Nanobody variants against a helix of a PepSY domain

A helix surfaced with alanine, serine, valine and threonine gives a binder little to grip. These side chains are short, so a partner has to fit closely around their methyl groups while accommodating their hydroxyls and the charged residues nearby. Such a helix, with a neighbouring strand, forms the site on this target, a PepSY domain-containing protein from Betaproteobacteria. Every structure and effect on binding reported here is a computational prediction, not an experimental measurement.

Target sequence: MKIATLLAITTLAASSFSMADNYYCATHPKSEWLAGSVAHTKIVAMGYKVKEFKESGNCYKIEGWNKEGQKVDVYFDPKTLDLVKSKLDD

Starting nanobody (VHH) sequence: QVQLVETGGGLVQPGGSLRLSCTASGFTFDNDFANWVRQAPGKGLEWLSGIDVKTGTTYYVDSVKGRFTISRDNAKNTLYLQMNSLQPDDTAVYFCARLSEDDDSFSNFDMYWGQGTQVTVSS

Predicted structure:
């Protein structure tokens, strides 16, 4: 816990270029990204309940709940909206 | 009480046209992203089109681009979907949906849905 907290703080302090961001997704020019409102709507249509929707590195990321009601962080390709990574957010 | 009511569905032949309407009550389409979504038999929801009500900017899934046109009439608090060149695989229940950006301290976006209107394209 202390080490993880220290690493998170160190990452934020050291990562001026977004060390807190995750680069799980393919790189696309920004002009090829789905509009945020379109992507957000499609993610909700998949069955997610969205607490927060944002850009994270080269992905769209949501924090929210999946269809099973589990709290998750999910990363989507911003052009195709393919699911790239899903993590339980315990 | 927030409600969305879709109308204008029906049976059409391939190549035909329909105009769907979605009337809102209990809120106004003002700062929302308003959408048309469909569900074909035995399939999941498919997003088709959206309009940023404030800017008027429209968006379409590629499969309907050029055939479907989303629009709104603010005076009637109504969203429209003009569907042309309909084909059998356009057969589905069509829903209008609203993604509200306004929520309290919890960014819980509520998607409001109507009951849907059936569109059947069959020769």
């Amino acid at each position: 816990m202390k080490i993880a907290t220290l690493l998170a703080i160190t990452t934020l302090a050291a990562s001026s270029f977004s060390m807190a961001d995750n680069y799980y997704c393919a790189t696309h020019p920004k002009s090829e990204w789905l509009a945020g409102s379109v992507a957000h709507t499609k993610i909700v249509a998949m069955g997610y309940k969205v607490k927060e929707f944002k850009e994270s590195g080269n992905c769209y990321k949501i924090e929210g709940w999946n269809k099973e009601g589990q709290k998750v962080d999910v990363y989507f390709d911003p052009k195709t909206l393919d699911l790239v990574k899903s993590k339980l957010d315990d | 009480q927030v409600q969305l009511v879709e109308t204008g569905g029906g049976l059409v032949q391939p190549g035909g046209s329909l105009r769907l309407s979605c009337t809102a009550s209990g809120f106004t389409f003002d700062n929302d992203f308003a959408n048309w979504v469909r569900q074909a038999p035995g399939k999941g929801l498919e997003w088709l089109s959206g309009i940023d009500v404030k800017t008027g900017t429209t968006y379409y899934v590629d499969s309907v681009k050029g055939r479907f046109t989303i629009s709104r009439d603010n005076a009637k608090n109504t969203l429209y979907l003009q569907m042309n060149s309909l084909q059998p695989d356009d057969t589905a229940v069509y829903f209008c949906a609203r993604l509200s950006e306004d929520d309290d301290s919890f960014s819980n976006f509520d998607m409001y849905w109507g009951q849907g209107t059936q569109v059947t394209v069959s020769s």

Residues are numbered sequentially along each chain, without an antibody numbering scheme. In the starting model, the binder's CDR1 sets Phe33 against target Ser37, Val38 and Thr41, and Asn35 against Thr41. Framework Trp47 covers target Val38, Thr41 and Lys42, and Tyr59 of CDR2 meets target Ala35 and Val38. From CDR3, Leu99 and Phe109 rest on target His40, Phe106 on Trp65, and Met111 on Thr41 and Val44. All edits are to the binder, and each candidate is compared with its parent, the best design up to that point.

The first candidate, Asp30Ser/Ser107Trp, is expected to help binding. Position 30 in CDR1 has no lasting contact with the target as either residue. In CDR3, Ser107 grazes target Val50 and Lys51, whereas the tryptophan finds no steady partner, and the binder settles into a shifted pose. The contacts do not explain the gain, and neither edit can be credited alone. The pair is carried forward in the new parent.

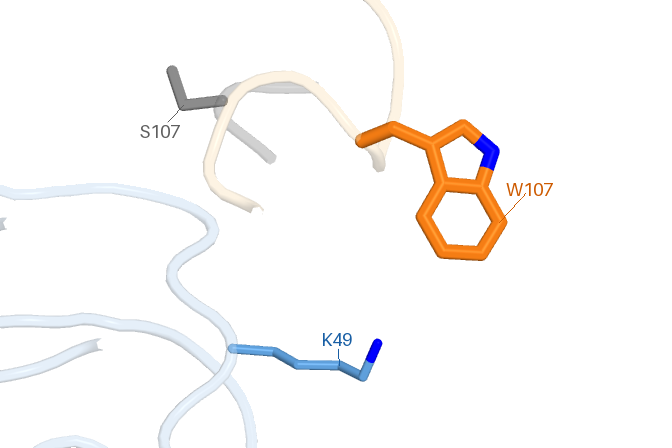
Ser107Trp near target Lys49, with the old binder laid onto the new pose, the old side chain in gray, the new one in orange and target residues in blue. Here and below, any dashes link polar atoms that lie close in one sampled model; a bond that most other predictions lack is treated as absent in the text.

Asn35His is expected to hurt badly. The parent's asparagine lies against target Thr41 in the middle of the helix, and with histidine there the binder can no longer be placed reliably. A likely reason is that the imidazole ring needs more room than this spot offers, since binder Phe33, Trp47 and Met111 gather around the same threonine. The edit is dropped.

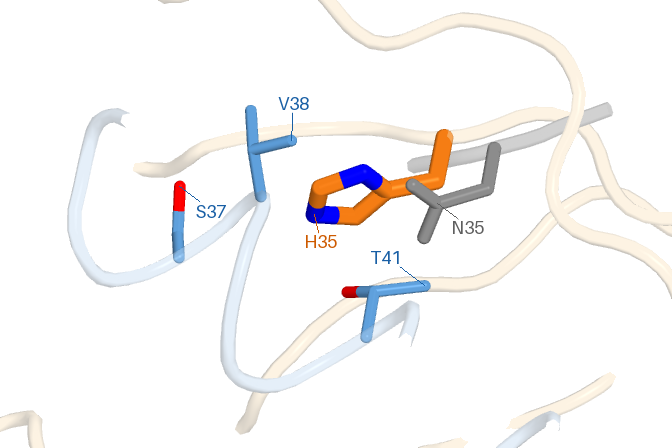
Asn35His with target Ser37, Val38 and Thr41.

Phe109Asp should leave predicted binding about where it is. In the parent, this CDR3 ring rests on Val50 of the target strand, which the aspartate only brushes. The pose shifts, and binder Glu101 picks up a hydrogen bond to target Ser37. That bond may offset the lost packing, or the ring may contribute little to begin with. The parent keeps Phe109.

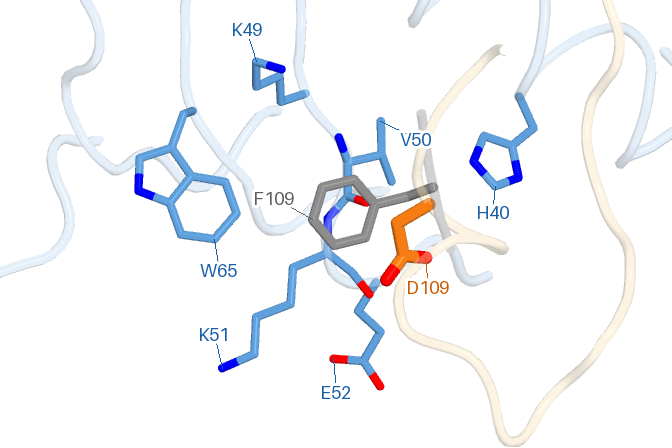
Phe109Asp among target His40, Lys49, Val50, Lys51, Glu52 and Trp65.

Together, the edits Phe33Val/Met111Thr are expected to hurt. Phe33 spans target Ser37, Val38 and Thr41, while Met111 continues along the helix over Thr41 and Val44. Both replacements are shorter and branch at the beta carbon, so they plausibly fall short of this low surface. The candidate's pose is too uncertain to confirm that or to divide the loss between the edits, and neither is kept.

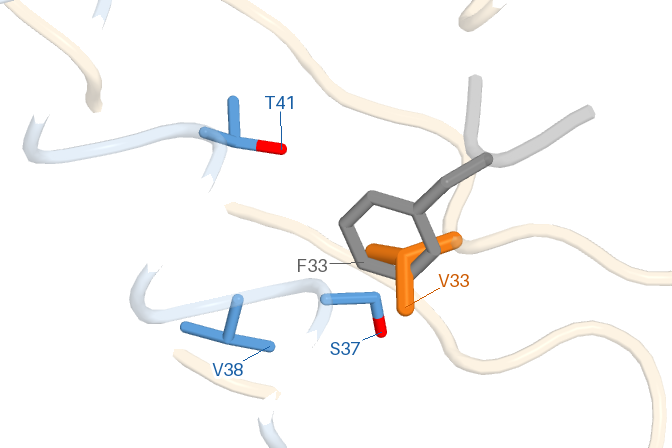
Phe33Val beside target Ser37, Val38 and Thr41.

The next candidate carries Phe33Leu/Asn35Pro, which is expected to hurt severely. In the parent both CDR1 residues touch target Thr41, with Phe33 also reaching Ser37 and Val38, but the candidate yields no dependable complex. Leucine stays hydrophobic while giving up the flat ring, and proline removes a backbone NH and could distort the strand that supports the loop. Either change might be responsible. The parent stands.

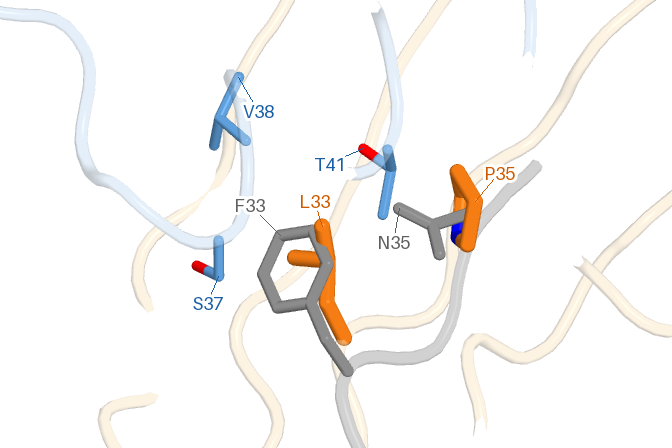
Phe33Leu/Asn35Pro with target Ser37, Val38 and Thr41.

On its own, Phe33Thr is expected to hurt a great deal. The ring's contacts with target Ser37, Val38 and Thr41 give way to an uncertain pose. A threonine hydroxyl could in principle pair with those on the helix, but the result suggests that a small polar residue cannot replace the broad cover of a phenyl ring. Phe33 stays.

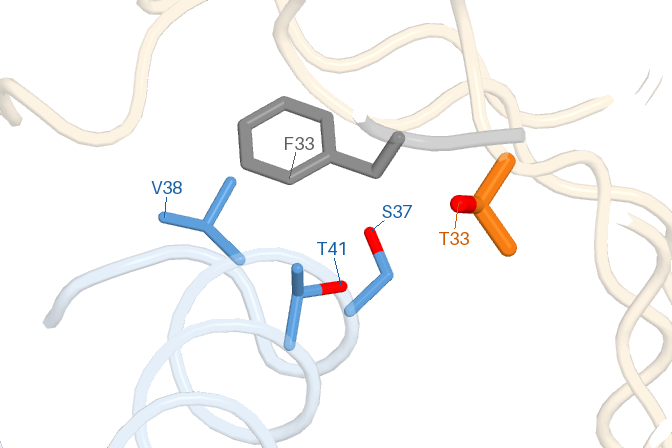
Phe33Thr facing target Ser37, Val38 and Thr41.

Tyr59Leu/Phe109Tyr is expected to hurt sharply and is set aside. In the parent, Tyr59 covers target Ala35 and Val38 at the start of the helix, and Phe109 lies on target Val50. With the first ring removed and a hydroxyl added to the second, the model finds no convincing placement. Since position 109 tolerates a change as drastic as aspartate, suspicion falls on the loss of Tyr59, although a poor fit for Tyr109 cannot be excluded.

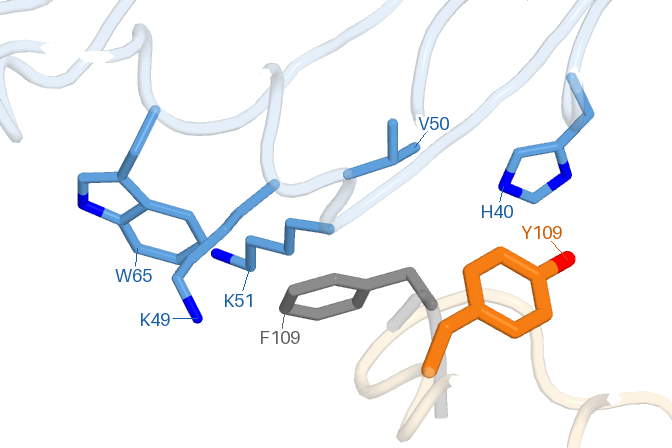
Phe109Tyr, laid onto the parent's pose, with target His40, Lys49, Val50, Lys51 and Trp65.

At the same positions, Tyr59Met/Phe109Leu is expected to hurt greatly. The parent's packing on target Ala35, Val38 and Val50 has no trustworthy counterpart in the candidate. Both new side chains are hydrophobic, so that property alone appears insufficient. One reading is that the small alanine and valine are better covered by the rigid face of Tyr59 than by an aliphatic chain, but the paired edits leave this unproven. The parent is unchanged.

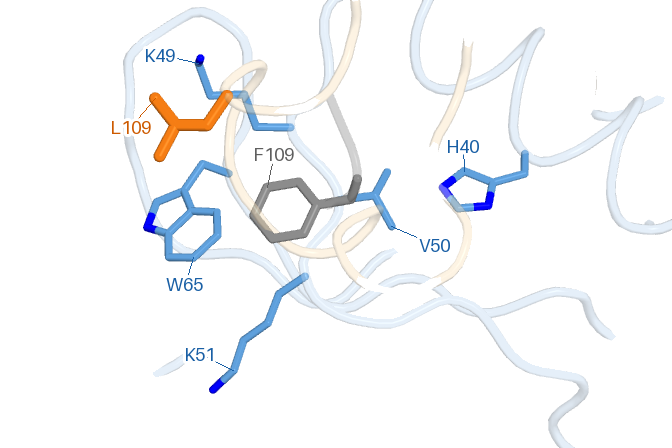
Phe109Leu, laid onto the parent's pose, among target His40, Lys49, Val50, Lys51 and Trp65.

Glu101Tyr, in CDR3, is expected to help. The parent's glutamate has no stable contact, whereas the tyrosine lies against target Ser37. The pose shifts, and framework Trp113 of the binder now meets target Val44 near the far end of the helix. A neutral side chain is probably easier to bring against this surface than a carboxylate, which is costly to strip of water. This candidate becomes the parent.

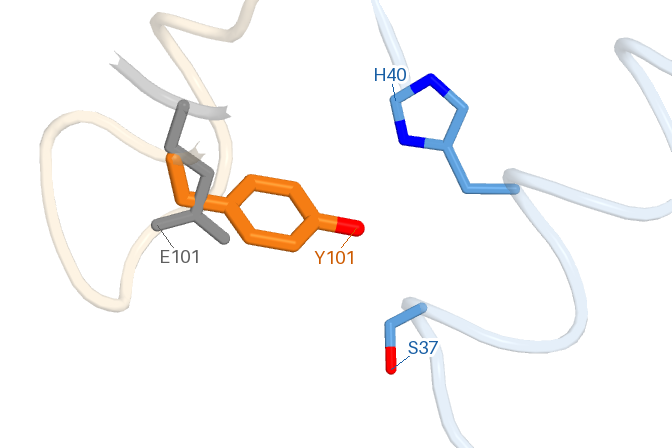
Glu101Tyr with target Ser37 and His40.

In this new parent, Phe33Ile is expected to hurt heavily. The phenylalanine now sits on target Ser37 and Val38, and the isoleucine candidate has no well-defined binding mode. Isoleucine is strongly hydrophobic, which suggests that the earlier trouble with threonine goes beyond polarity to reach or shape. It is not retained.

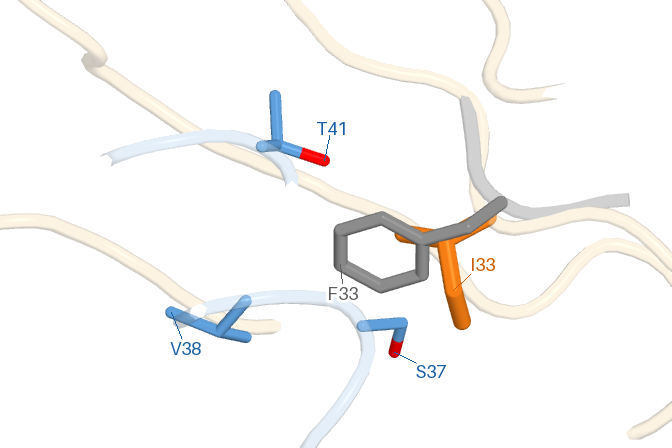
Phe33Ile, laid onto the parent's pose, beside target Ser37, Val38 and Thr41.

Phe33His is expected to hurt by a wide margin, so the parent remains. Histidine preserves a flat aromatic ring where Phe33 meets target Ser37 and Val38, yet the binder's placement becomes unreliable. The smaller, more polar imidazole may be a poor partner for the methyl groups of the valine.

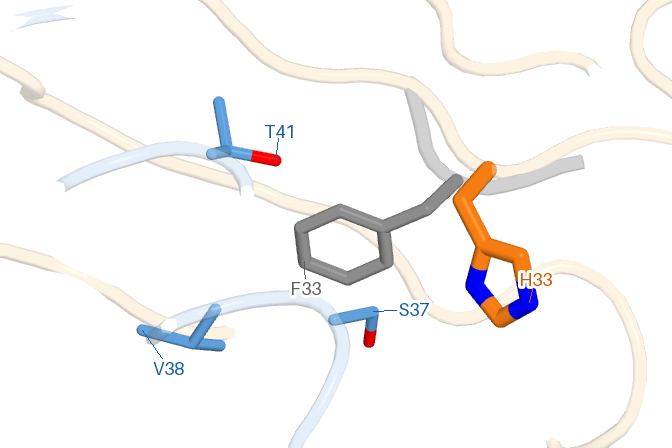
Phe33His, laid onto the parent's pose, with target Ser37, Val38 and Thr41.

Phe33Tyr, which adds a single hydroxyl, is expected to hurt severely. The whole ring that covers target Ser37 and Val38 is still present, but no credible pose results. The hydroxyl may lack room, or may be buried without a hydrogen-bond partner. Taken together, the variants at this position imply a need for both the shape and the nonpolar character of phenylalanine, which the parent keeps.

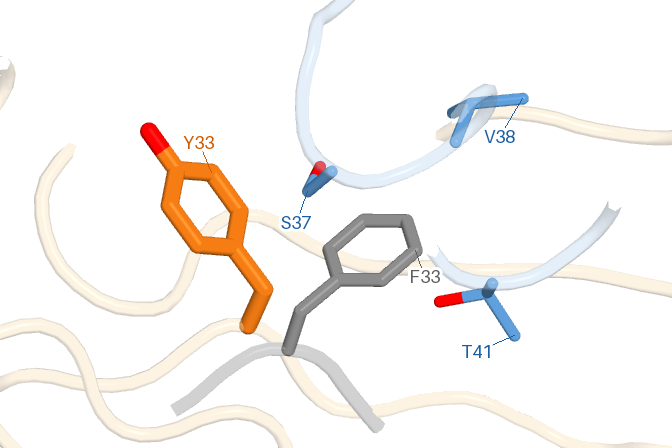
Phe33Tyr next to target Ser37, Val38 and Thr41.

The combination Ala34Met/Trp107Glu is expected to help. Neither position holds a steady contact with the target before or after, but binder Tyr101 gains a hydrogen bond to target His40. Residue 34 usually points into the core of a nanobody, where methionine might support CDR1, and glutamate may suit an exposed CDR3 position better than tryptophan does. Both ideas are conjecture, and the effects of the edits cannot be separated. Both pass into the new parent.

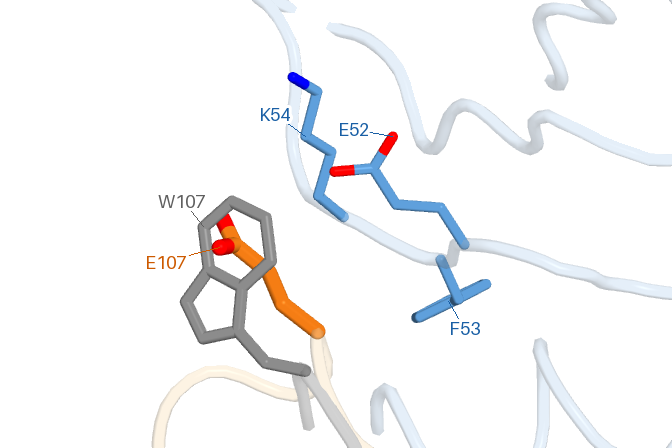
Trp107Glu near target Glu52, Phe53 and Lys54.

Tyr101Glu restores the starting residue and is expected to hurt. The hydrogen bond to target His40 disappears, and the glutamate forms nothing lasting in its place. Elsewhere in CDR3, Phe106 leaves target Gly36 and Phe53, and Phe109 leaves target Val50, although Met111 gains contact with target Thr41. Residue 101 therefore seems to influence how the rest of the loop sits. The parent retains tyrosine.

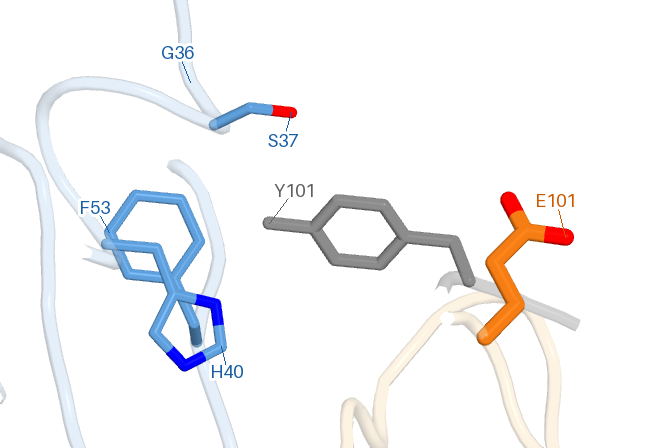
Tyr101Glu with target Gly36, Ser37, His40 and Phe53.

Back in CDR1, Asn35Thr is expected to help. Threonine lies against target Thr41 just as asparagine does, and the difference appears in its neighbours. Binder Phe33 and Leu99 now also touch Thr41, and Trp47 forms a hydrogen bond to it. A compact side chain at position 35 plausibly lets these residues close around the helix, which would also fit the poor result with the bulkier histidine. The candidate takes over as parent.

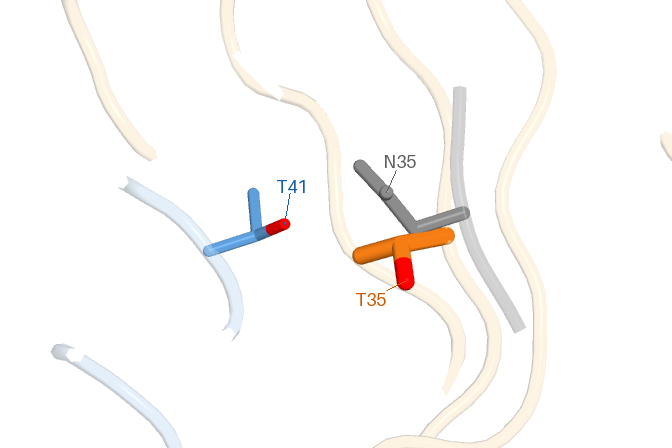
Asn35Thr beside target Thr41.

With Tyr101His, expected binding is essentially unchanged. In the current parent the tyrosine rests on target Ser37, which histidine only skims. Binder Glu107 also comes close to target Glu52, a pairing of like charges that brings no clear net penalty. The full tyrosine side chain appears dispensable in this setting, but the edit offers no advantage and is not adopted.

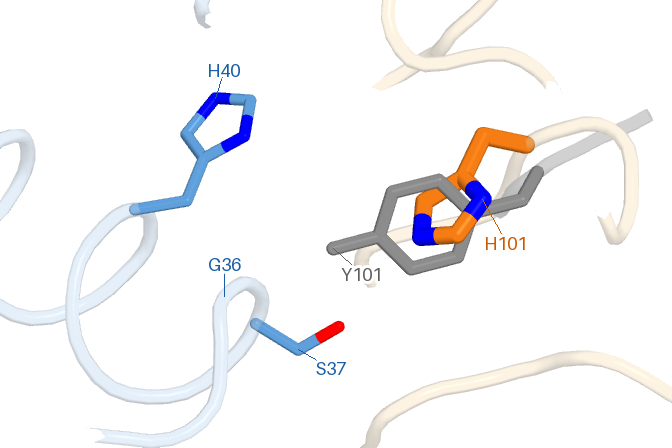
Tyr101His with target Gly36, Ser37 and His40.

Tyr101Met is expected neither to help nor to hurt appreciably. Methionine makes only glancing contact with target Ser37, while binder Phe106 loses target Phe53 and binder Phe109 loses target His40. Those contacts seem to matter little here. Because tyrosine, histidine and methionine fare alike while glutamate fares worse in earlier parents, avoiding a negative charge at position 101 may count for more than having a ring. The parent stays as it is.

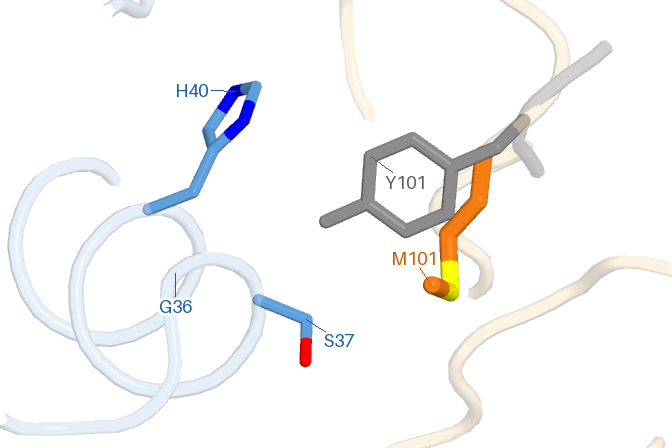
Tyr101Met near target Gly36, Ser37 and His40.

The best design overall is the Asn35Thr candidate, which differs from the start by Asp30Ser/Ala34Met/Asn35Thr/Glu101Tyr/Ser107Glu. It is predicted to bind far better than the starting nanobody, and its interface is modelled with confidence.

Final sequence: QVQLVETGGGLVQPGGSLRLSCTASGFTFSNDFMTWVRQAPGKGLEWLSGIDVKTGTTYYVDSVKGRFTISRDNAKNTLYLQMNSLQPDDTAVYFCARLSYDDDSFENFDMYWGQGTQVTVSS

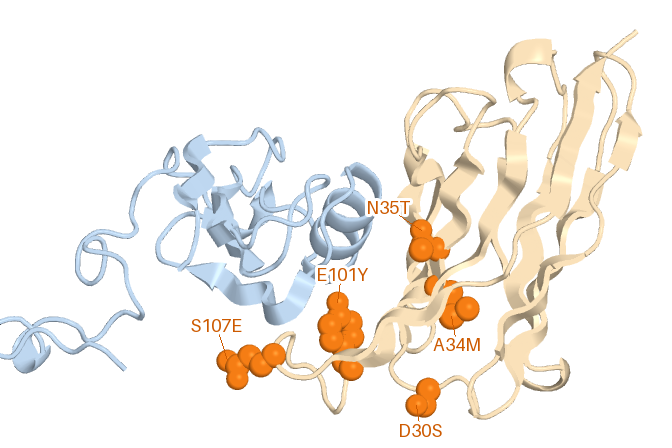
The whole final complex, with the target in pale blue, the binder in pale orange and the side chains that differ from the start as orange spheres.

For this target, the predictions favor a close-fitting, largely nonpolar surface wrapped around the helix and centred on target Thr41. The clearest preference is for phenylalanine at binder position 33, over target Ser37, Val38 and Thr41, with a compact threonine beside it at position 35. Binder Trp47, Leu99 and Met111 complete the enclosure of Thr41, and framework Leu45 and Trp113 cover target Ala45 and Val44 respectively, though none of these is tested alone. Binder Tyr59 is probably worth keeping over target Ala35 and Val38, on the evidence of paired edits.

There is more freedom in CDR3. The predictions favor an uncharged residue at binder position 101, near target Ser37, where tyrosine, histidine and methionine serve about equally, and position 109 tolerates aspartate in the one parent where it is tried. Binder Ser30, Met34 and Glu107 accompany gains without steady target contacts, so their individual value is unresolved. The changes to avoid are replacing Phe33, even with a close relative, putting histidine or possibly proline at position 35, and placing glutamate at position 101.